# Side-chain substitutions in a minibinder against a Mycetocola metallopeptidase

The target is a metallopeptidase from Mycetocola.

Target sequence: MDPRLPPWWGTLFDPSDTAQARVEDDVENADYAAGIVTLGSARWRIRTARLTPTKPGGFVSAWRRGEGGITEPFTADPTLAGMIVFIEDREHRGAFIWDTATLTELGILHSSAHPGKRGFRVYPSWCTGLNRQAEATQRRQAAGFVELRA

Starting minibinder: MRFIIRIGGRRIVLEFDTDDEERARRAAREIFRVLEEIYETATSRDDLVEQLELMIEFFFHHFAKEGESFRLRIYFVDDDNDLSLEEVD

Predicted complex (target, then binder):
């Protein structure tokens, strides 16, 4: 029972994958419950979004230590399937499960099309009353979001 | 400690309230690099504002966790100088 995984995490995935799951350190960033989980044959970078009392959604750090100790966005890593971002707000629980292509389309990874992001906000489906820009972000994020039903 | 960043016709003043000078200098270099990136890649005014807001939130989380006495204030002032980073008294 790795503390970087929320207690309810296993209900989102196939039991055969969760039974053999292992978490290793994300050597580039040990912040905010950071790690890499192996689910079946795939390795996923994991994060847990941090809630801000005055803002909807949560904030996620997604950076690595580059040359000279400077923070940089991640680039695509062919050994990883993508990223899983857990989020919990009161009774609401869920995860964004984004493969590498989706991370690139969202502009999180550095690529020829996007500089990448060292941090970003996530807006699960339960967030309402969002401004126009946050709503657009929520729509782009939605395809990978899985909400745990009470 | 104070740092002046000149970028995009603006002067941005960073003020650090800390005894840890090396940490303040590292923070200023990282902020400067990120600001340079934002001004080079933003595609619209809305995109620029979003990227600046994310930068502020990132550095709040990134540096606040490294030291509780570490405070940073950022001021934006109009300026027509070229891109630079300068440490001042």
């Amino acid at each position: 029972m790795d503390p970087r995984l929320p207690p309810w995490w296993g209900t989102l995935f196939d039991p055969s994958d969760t039974a053999q799951a292992r978490v290793e350190d994300d050597v580039e960033n040990a912040d905010y419950a950071a790690g890499i989980v192996t689910l079946g044959s795939a390795r996923w970078r994991i994060r847990t979004a941090r809630l801000t009392p005055t803002k909807p959604g949560g904030f996620v750090s997604a950076w690595r230590r580059g040359e000279g100790g400077i923070t940089e966005p991640f680039t695509a890593d062919p050994t990883l399937a993508g990223m899983i971002v857990f989020i919990e707000d009161r009774e609401h629980r869920g995860a964004f499960i984004w493969d590498t292509a989706t991370l690139t389309e969202l502009g999180i990874l550095h690529s020829s099309a996007h500089p990448g992001k060292r941090g970003f906000r996530v807006y699960p489906s339960w967030c309402t009353g969002l401004n126009r820009q946050a709503e657009a972000t929520q729509r782009r994020q939605a395809a990978g979001f899985v909400e745990l039903r009470a | 400690m104070r740092f002046i960043i000149r970028i995009g016709g603006r002067r941005i003043v960073l003020e650090f309230d800390t005894d840890d000078e090396e940490r303040a200098r590292r923070a200023a270099r990282e902020i400067f690099r990120v600001l340079e990136e934002i001004y080079e890649t933003a595609t619209s005014r809305d995109d620029l504002v979003e990227q600046l807001e994310l930068m502020i939130e990132f550095f709040f989380h990134h540096f606040a966790k490294e030291g509780e006495s570490f405070r940073l204030r950022i001021y934006f002032v109009d300026d027509d100088n070229d891109l630079s980073l300068e440490e001042v008294d």

Every structure and binding effect described here is computed rather than measured.

## Helix 1 and the aromatic contact on helix 2

Bearing E30S and E37W, the binder is predicted to bind less strongly than the starting design. Originally, E30 pairs with target R65, rests on I70 and hydrogen-bonds to T71, while E37 lies against target P115 and pairs with R118. The mutant has no reliable pose. Losing acids that face arginines is a plausible cause, but the substitutions cannot be judged separately.

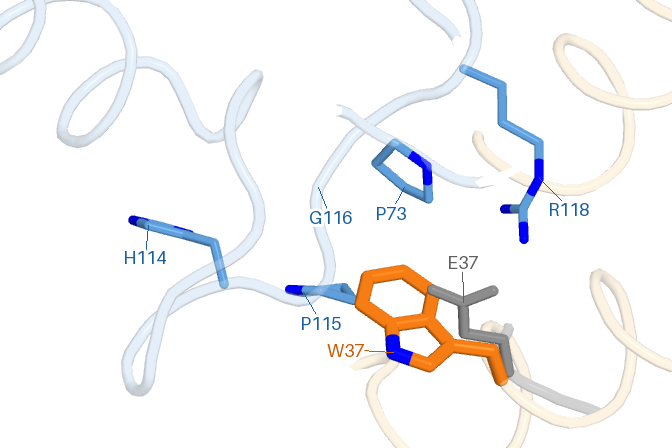
E37W, laid onto the earlier design's pose near target P115 and R118, with the old side chain gray, the new one orange and target residues blue. Throughout, dashed lines are the polar contacts of just the one model drawn; the text counts only contacts that most of the models share.

With E37I and K65D in place, predicted binding falls. Isoleucine cannot replace E37's salt bridge to target R118, and K65, on helix 2, has no stable contact to lose. Again the model cannot place the binder confidently, so either change could be responsible.

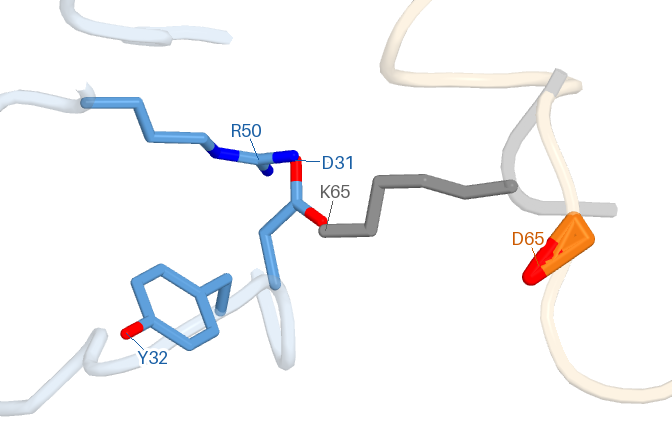
K65D with target D31, Y32 and R50.

Versus the incumbent, still the starting design, the F58P mutant is probably the weaker binder. F58 sits on helix 2 against target W63, T71 and R118, and no dependable pose emerges without it. Proline removes the aromatic ring and tends to break helices, and both effects likely matter.

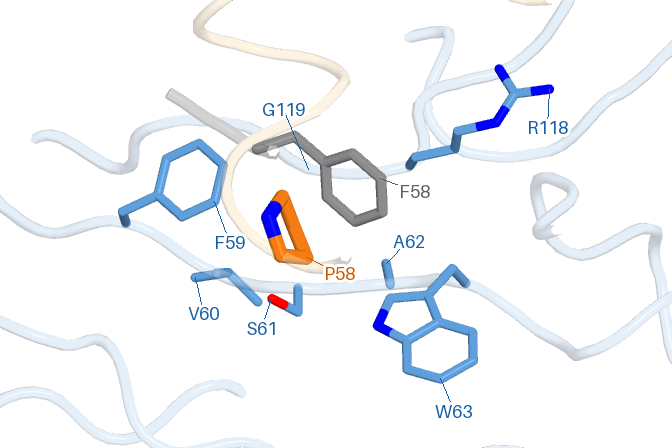
F58P, laid onto the earlier design's pose near target F59, W63 and R118.

## The middle of helix 2 and the target's basic residues

The modeled complex suggests that E57R loosens binding. Binder E57 forms salt bridges with target K55 and R121 and leans on target F59. The mutant's placement is uncertain, but an arginine between those positive side chains would presumably be repelled.

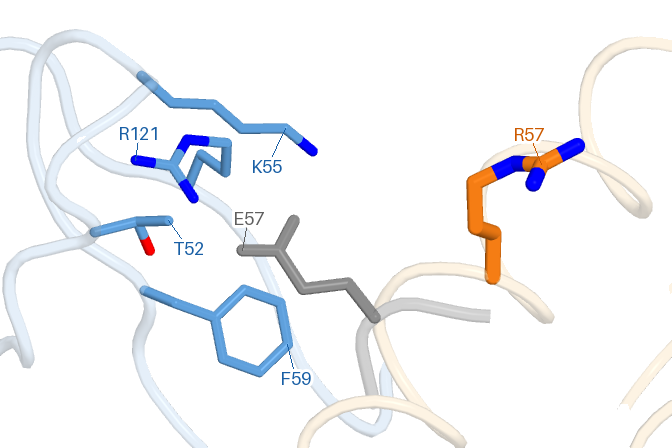
E57R, laid onto the earlier design's pose near target K55, F59 and R121.

Here's the takeaway for L54N: predicted binding improves, and this mutant becomes the incumbent. The leucine touches target K117 and F120. Asparagine keeps the K117 contact and hydrogen-bonds to the backbone of target G119, although binder T41 leaves target P115. The inference is that this spot rewards a polar group able to reach the target's backbone.

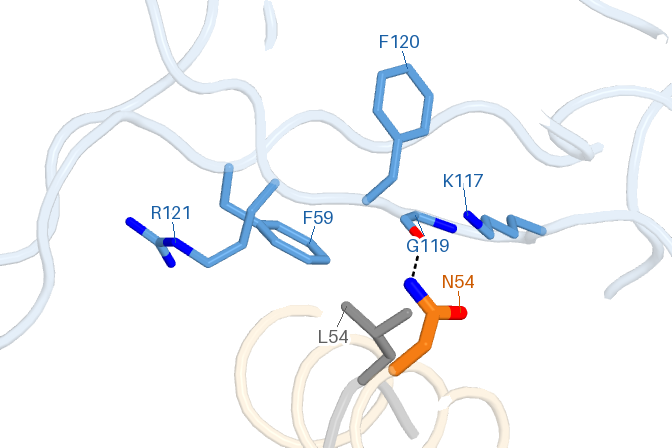
L54N with target K117, G119 and F120.

The Q51R and E57L mutant is a drop, with weaker modeled binding. Q51 rests on target P115, which arginine only grazes. L57 still meets target F59 but gives up the salt bridges to K55 and R121. Binder F58 picks up target S61, while N54 loses its hold on K117 and G119, so the cost may extend beyond the substituted positions.

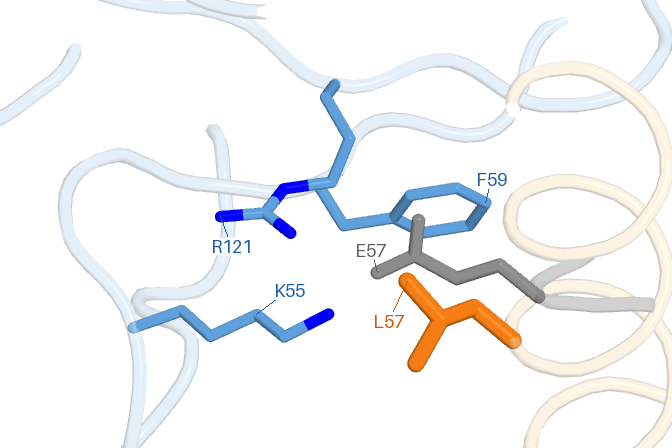
E57L with target K55, F59 and R121.

Bearing R33K and E57D, the binder is expected to bind less strongly. On helix 1, K33 settles against target I70, which R33 only brushes in the incumbent. D57 retains glutamate's partners, target K55, F59 and R121. The contacts don't explain this loss.

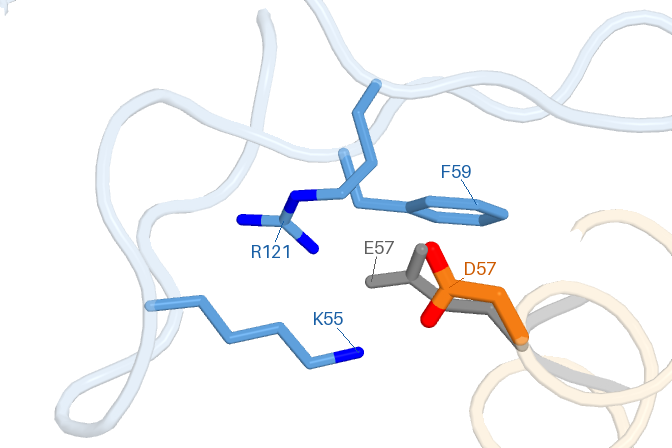
E57D with target K55, F59 and R121.

With V49K and N54D in place, predicted binding rises, and both carry forward. V49 has no lasting contact, whereas K49 hydrogen-bonds to target Q133. D54 adds a salt bridge to target K117, touches F120 and trades the G119 backbone hydrogen bond for one to the backbone of R121. Elsewhere, binder E37 and T41 meet target P115, and D46 pairs with target R132. Aspartate seems well suited to this basic patch, though this mutant cannot divide the credit.

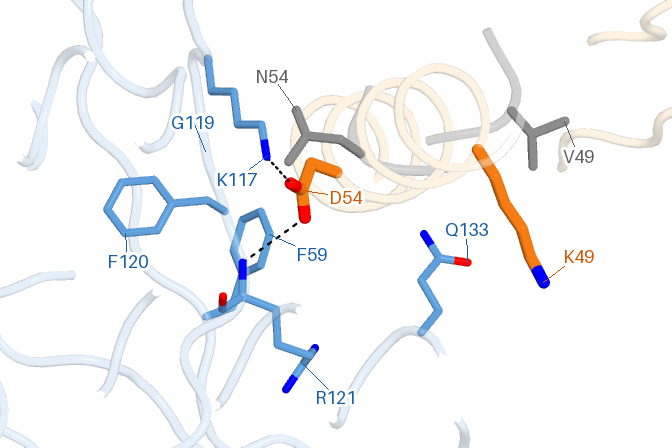
N54D and V49K with target K117, F120, R121 and Q133.

Versus the new incumbent, the D54N and M55L mutant is probably the weaker binder. N54 returns to the target's G119 backbone and loses the K117 salt bridge. L55 reaches target R118, where methionine has no steady partner. The pose also shifts, and helix 1 loses E30's hydrogen bond to target T71, V34's contact with R118 and E37's with P115. This fits a preference for charge at 54, but M55L may contribute.

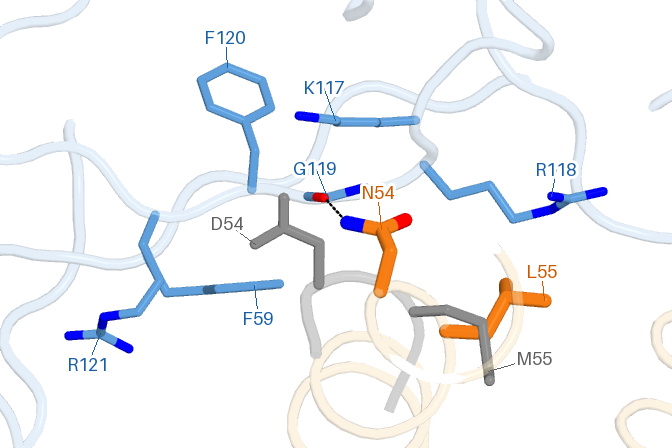
D54N and M55L with target K117, R118, G119 and R121.

The modeled complex suggests that E57Y leaves binding about the same, so the incumbent stays. Tyrosine forfeits the salt bridges to target K55 and R121 but lies against target T52 and F59. Binder E53 gains a hydrogen bond to target Q133, and H61 leaves target F59. Apparently the charge at 57 is dispensable when other contacts, perhaps the ring's, compensate.

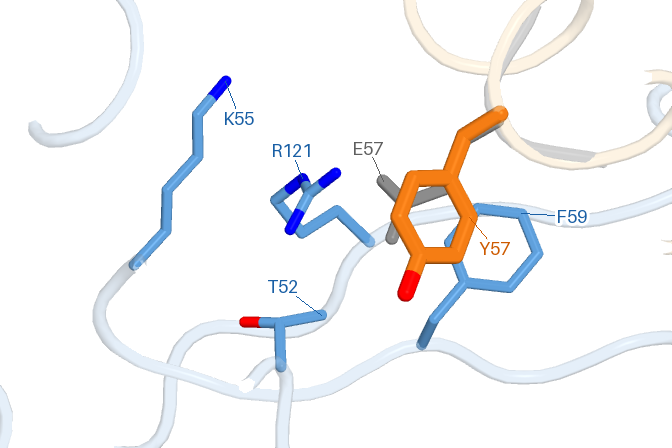
E57Y with target T52, K55, F59 and R121.

## The flanks of the helix 2 interface

Here's the takeaway for K49P with K65Q: predicted binding holds roughly steady, and neither is kept. Proline loses the hydrogen bond to target Q133. In the incumbent, K65 forms a salt bridge with target D31, which glutamine replaces with a hydrogen bond. The E37 contact with target P115 and the D46 pairing with target R132 also disappear. These contacts seem secondary, hinting that D54 matters more than K49 in their shared gain.

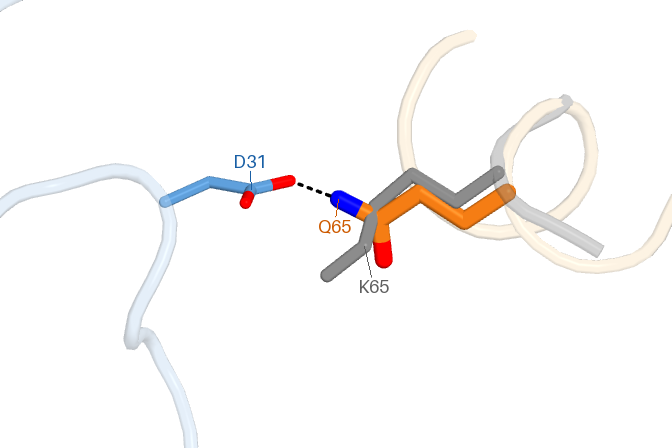
K65Q with target D31.

The R25L and H61L mutant is a keeper, predicted to bind better, and becomes the incumbent. Position 25, on helix 1, makes no consistent target contact with either side chain. L61 rests on target F59 just as histidine does, and binder E37 slips off target P115. Leucine may be a better nonpolar partner for that ring, but the contacts don't account for the gain or show which substitution supplies it.

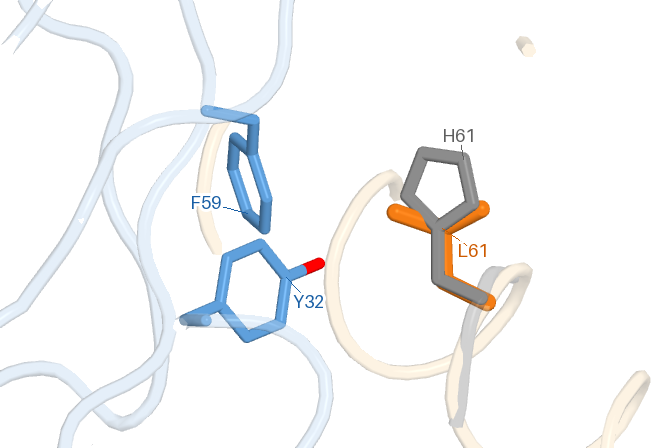
H61L with target Y32 and F59.

## The acidic pair and the ring on helix 2

Bearing E50Y and D54L, the binder is predicted to bind far less strongly. In the incumbent, E50 forms salt bridges with target K117 and R140 and hydrogen-bonds to T137, while D54 engages K117 and the R121 backbone. The mutant has no trustworthy pose. Stripping both acids from this positive patch is the likely cause.

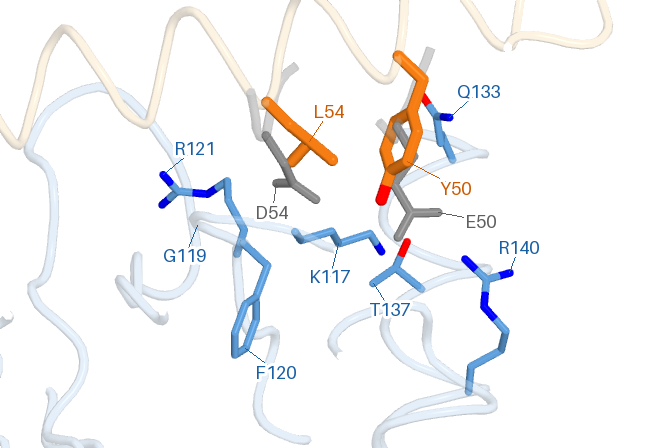
D54L and E50Y with target K117, R121, T137 and R140.

With E37Q and F58Y in place, predicted binding falls sharply. Position 37 is only marginally in contact before and after. F58 nestles among target F59, S61, W63, T71, R118 and G119. Tyrosine keeps most of these and hydrogen-bonds to T71, but loses S61, and binder E30 and H62 no longer pack against T71. The extra hydroxyl may crowd a snug site, though E37Q could share the blame.

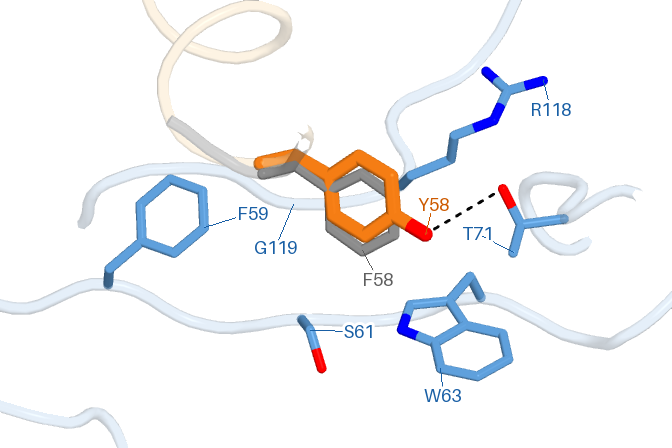
F58Y with target F59, S61, W63, T71, R118 and G119.

Versus the incumbent, the E50S and F58Y mutant is probably a much weaker binder. Serine only skims target K117 and Q133, abandoning E50's links to K117, R140 and T137. Y58 loses target S61 and T71. Binder E30 stops packing against target I70 and T71, and binder F59 leaves target R118. Both F58Y mutants fare badly, which casts suspicion on tyrosine, but neither tests it alone.

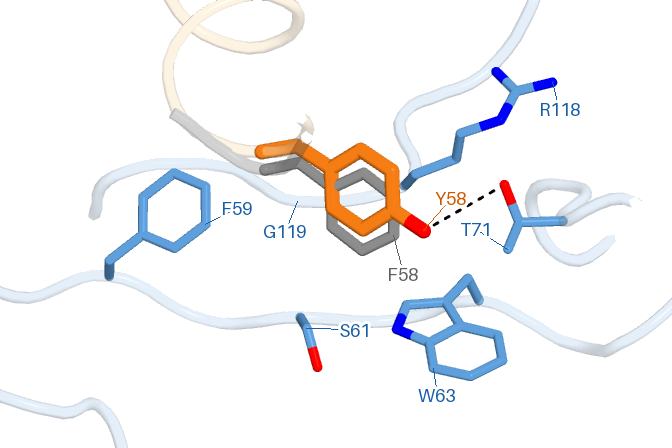
F58Y, here made alongside E50S, with target S61, W63, T71 and R118.

The modeled complex suggests that D54S with K65D loosens binding. Serine has only glancing contacts, without the salt bridge to target K117 or the bond to the R121 backbone. D65 pairs with target R50 but puts negative charge beside target D31, lysine's former partner. Binder E37 and E66 gain salt bridges to target R118 and R65, respectively, while binder F59 leaves R118. The new pairings apparently don't make up for the losses.

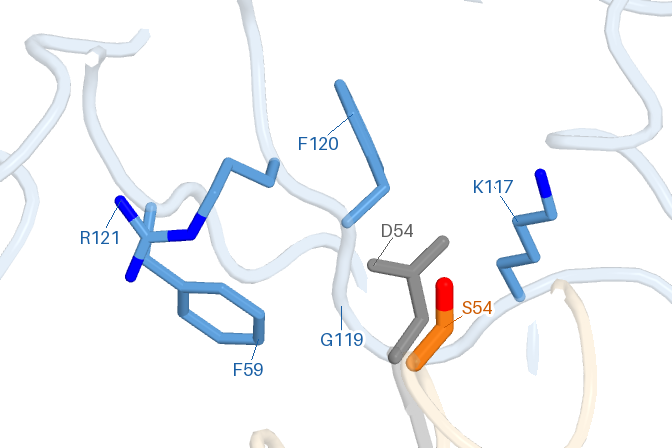
D54S with target F59, K117, G119 and F120.

## What this target wants

The best design carries R25L, V49K, L54D and H61L. It has a confidently modeled interface and is predicted to bind far better than the start.

Its sequence: MRFIIRIGGRRIVLEFDTDDEERALRAAREIFRVLEEIYETATSRDDLKEQLEDMIEFFFLHFAKEGESFRLRIYFVDDDNDLSLEEVD

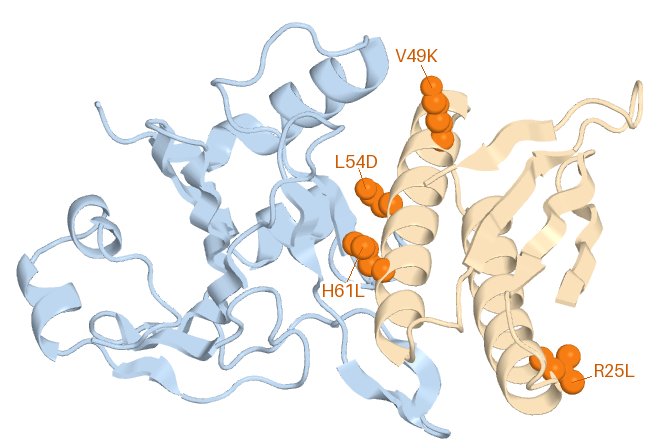
The whole final complex, with the target pale blue, the binder pale orange and side chains that differ from the start as orange spheres.

The predictions favor an acidic face on helix 2 around a hydrophobic anchor. That means glutamate at 50 for target K117, T137 and R140, aspartate at 54 for K117 and the R121 backbone, and phenylalanine at 58 against W63, T71 and R118. Position 57 suits glutamate, facing target K55 and R121, or about equally tyrosine.

Around that core, the favored design sets L61 on target F59 and H62 on W63 and T71. On helix 1, E30, V34 and T41 meet target T71, R118 and P115, respectively. The lysines at 49 and 65 look more negotiable.

The predictions argue against proline at 58 and arginine at 57. On the less direct evidence of paired substitutions, they also disfavor tyrosine at 58, leucine or aspartate at 57, aspartate at 65, and giving up the acid at 37, 50 or 54.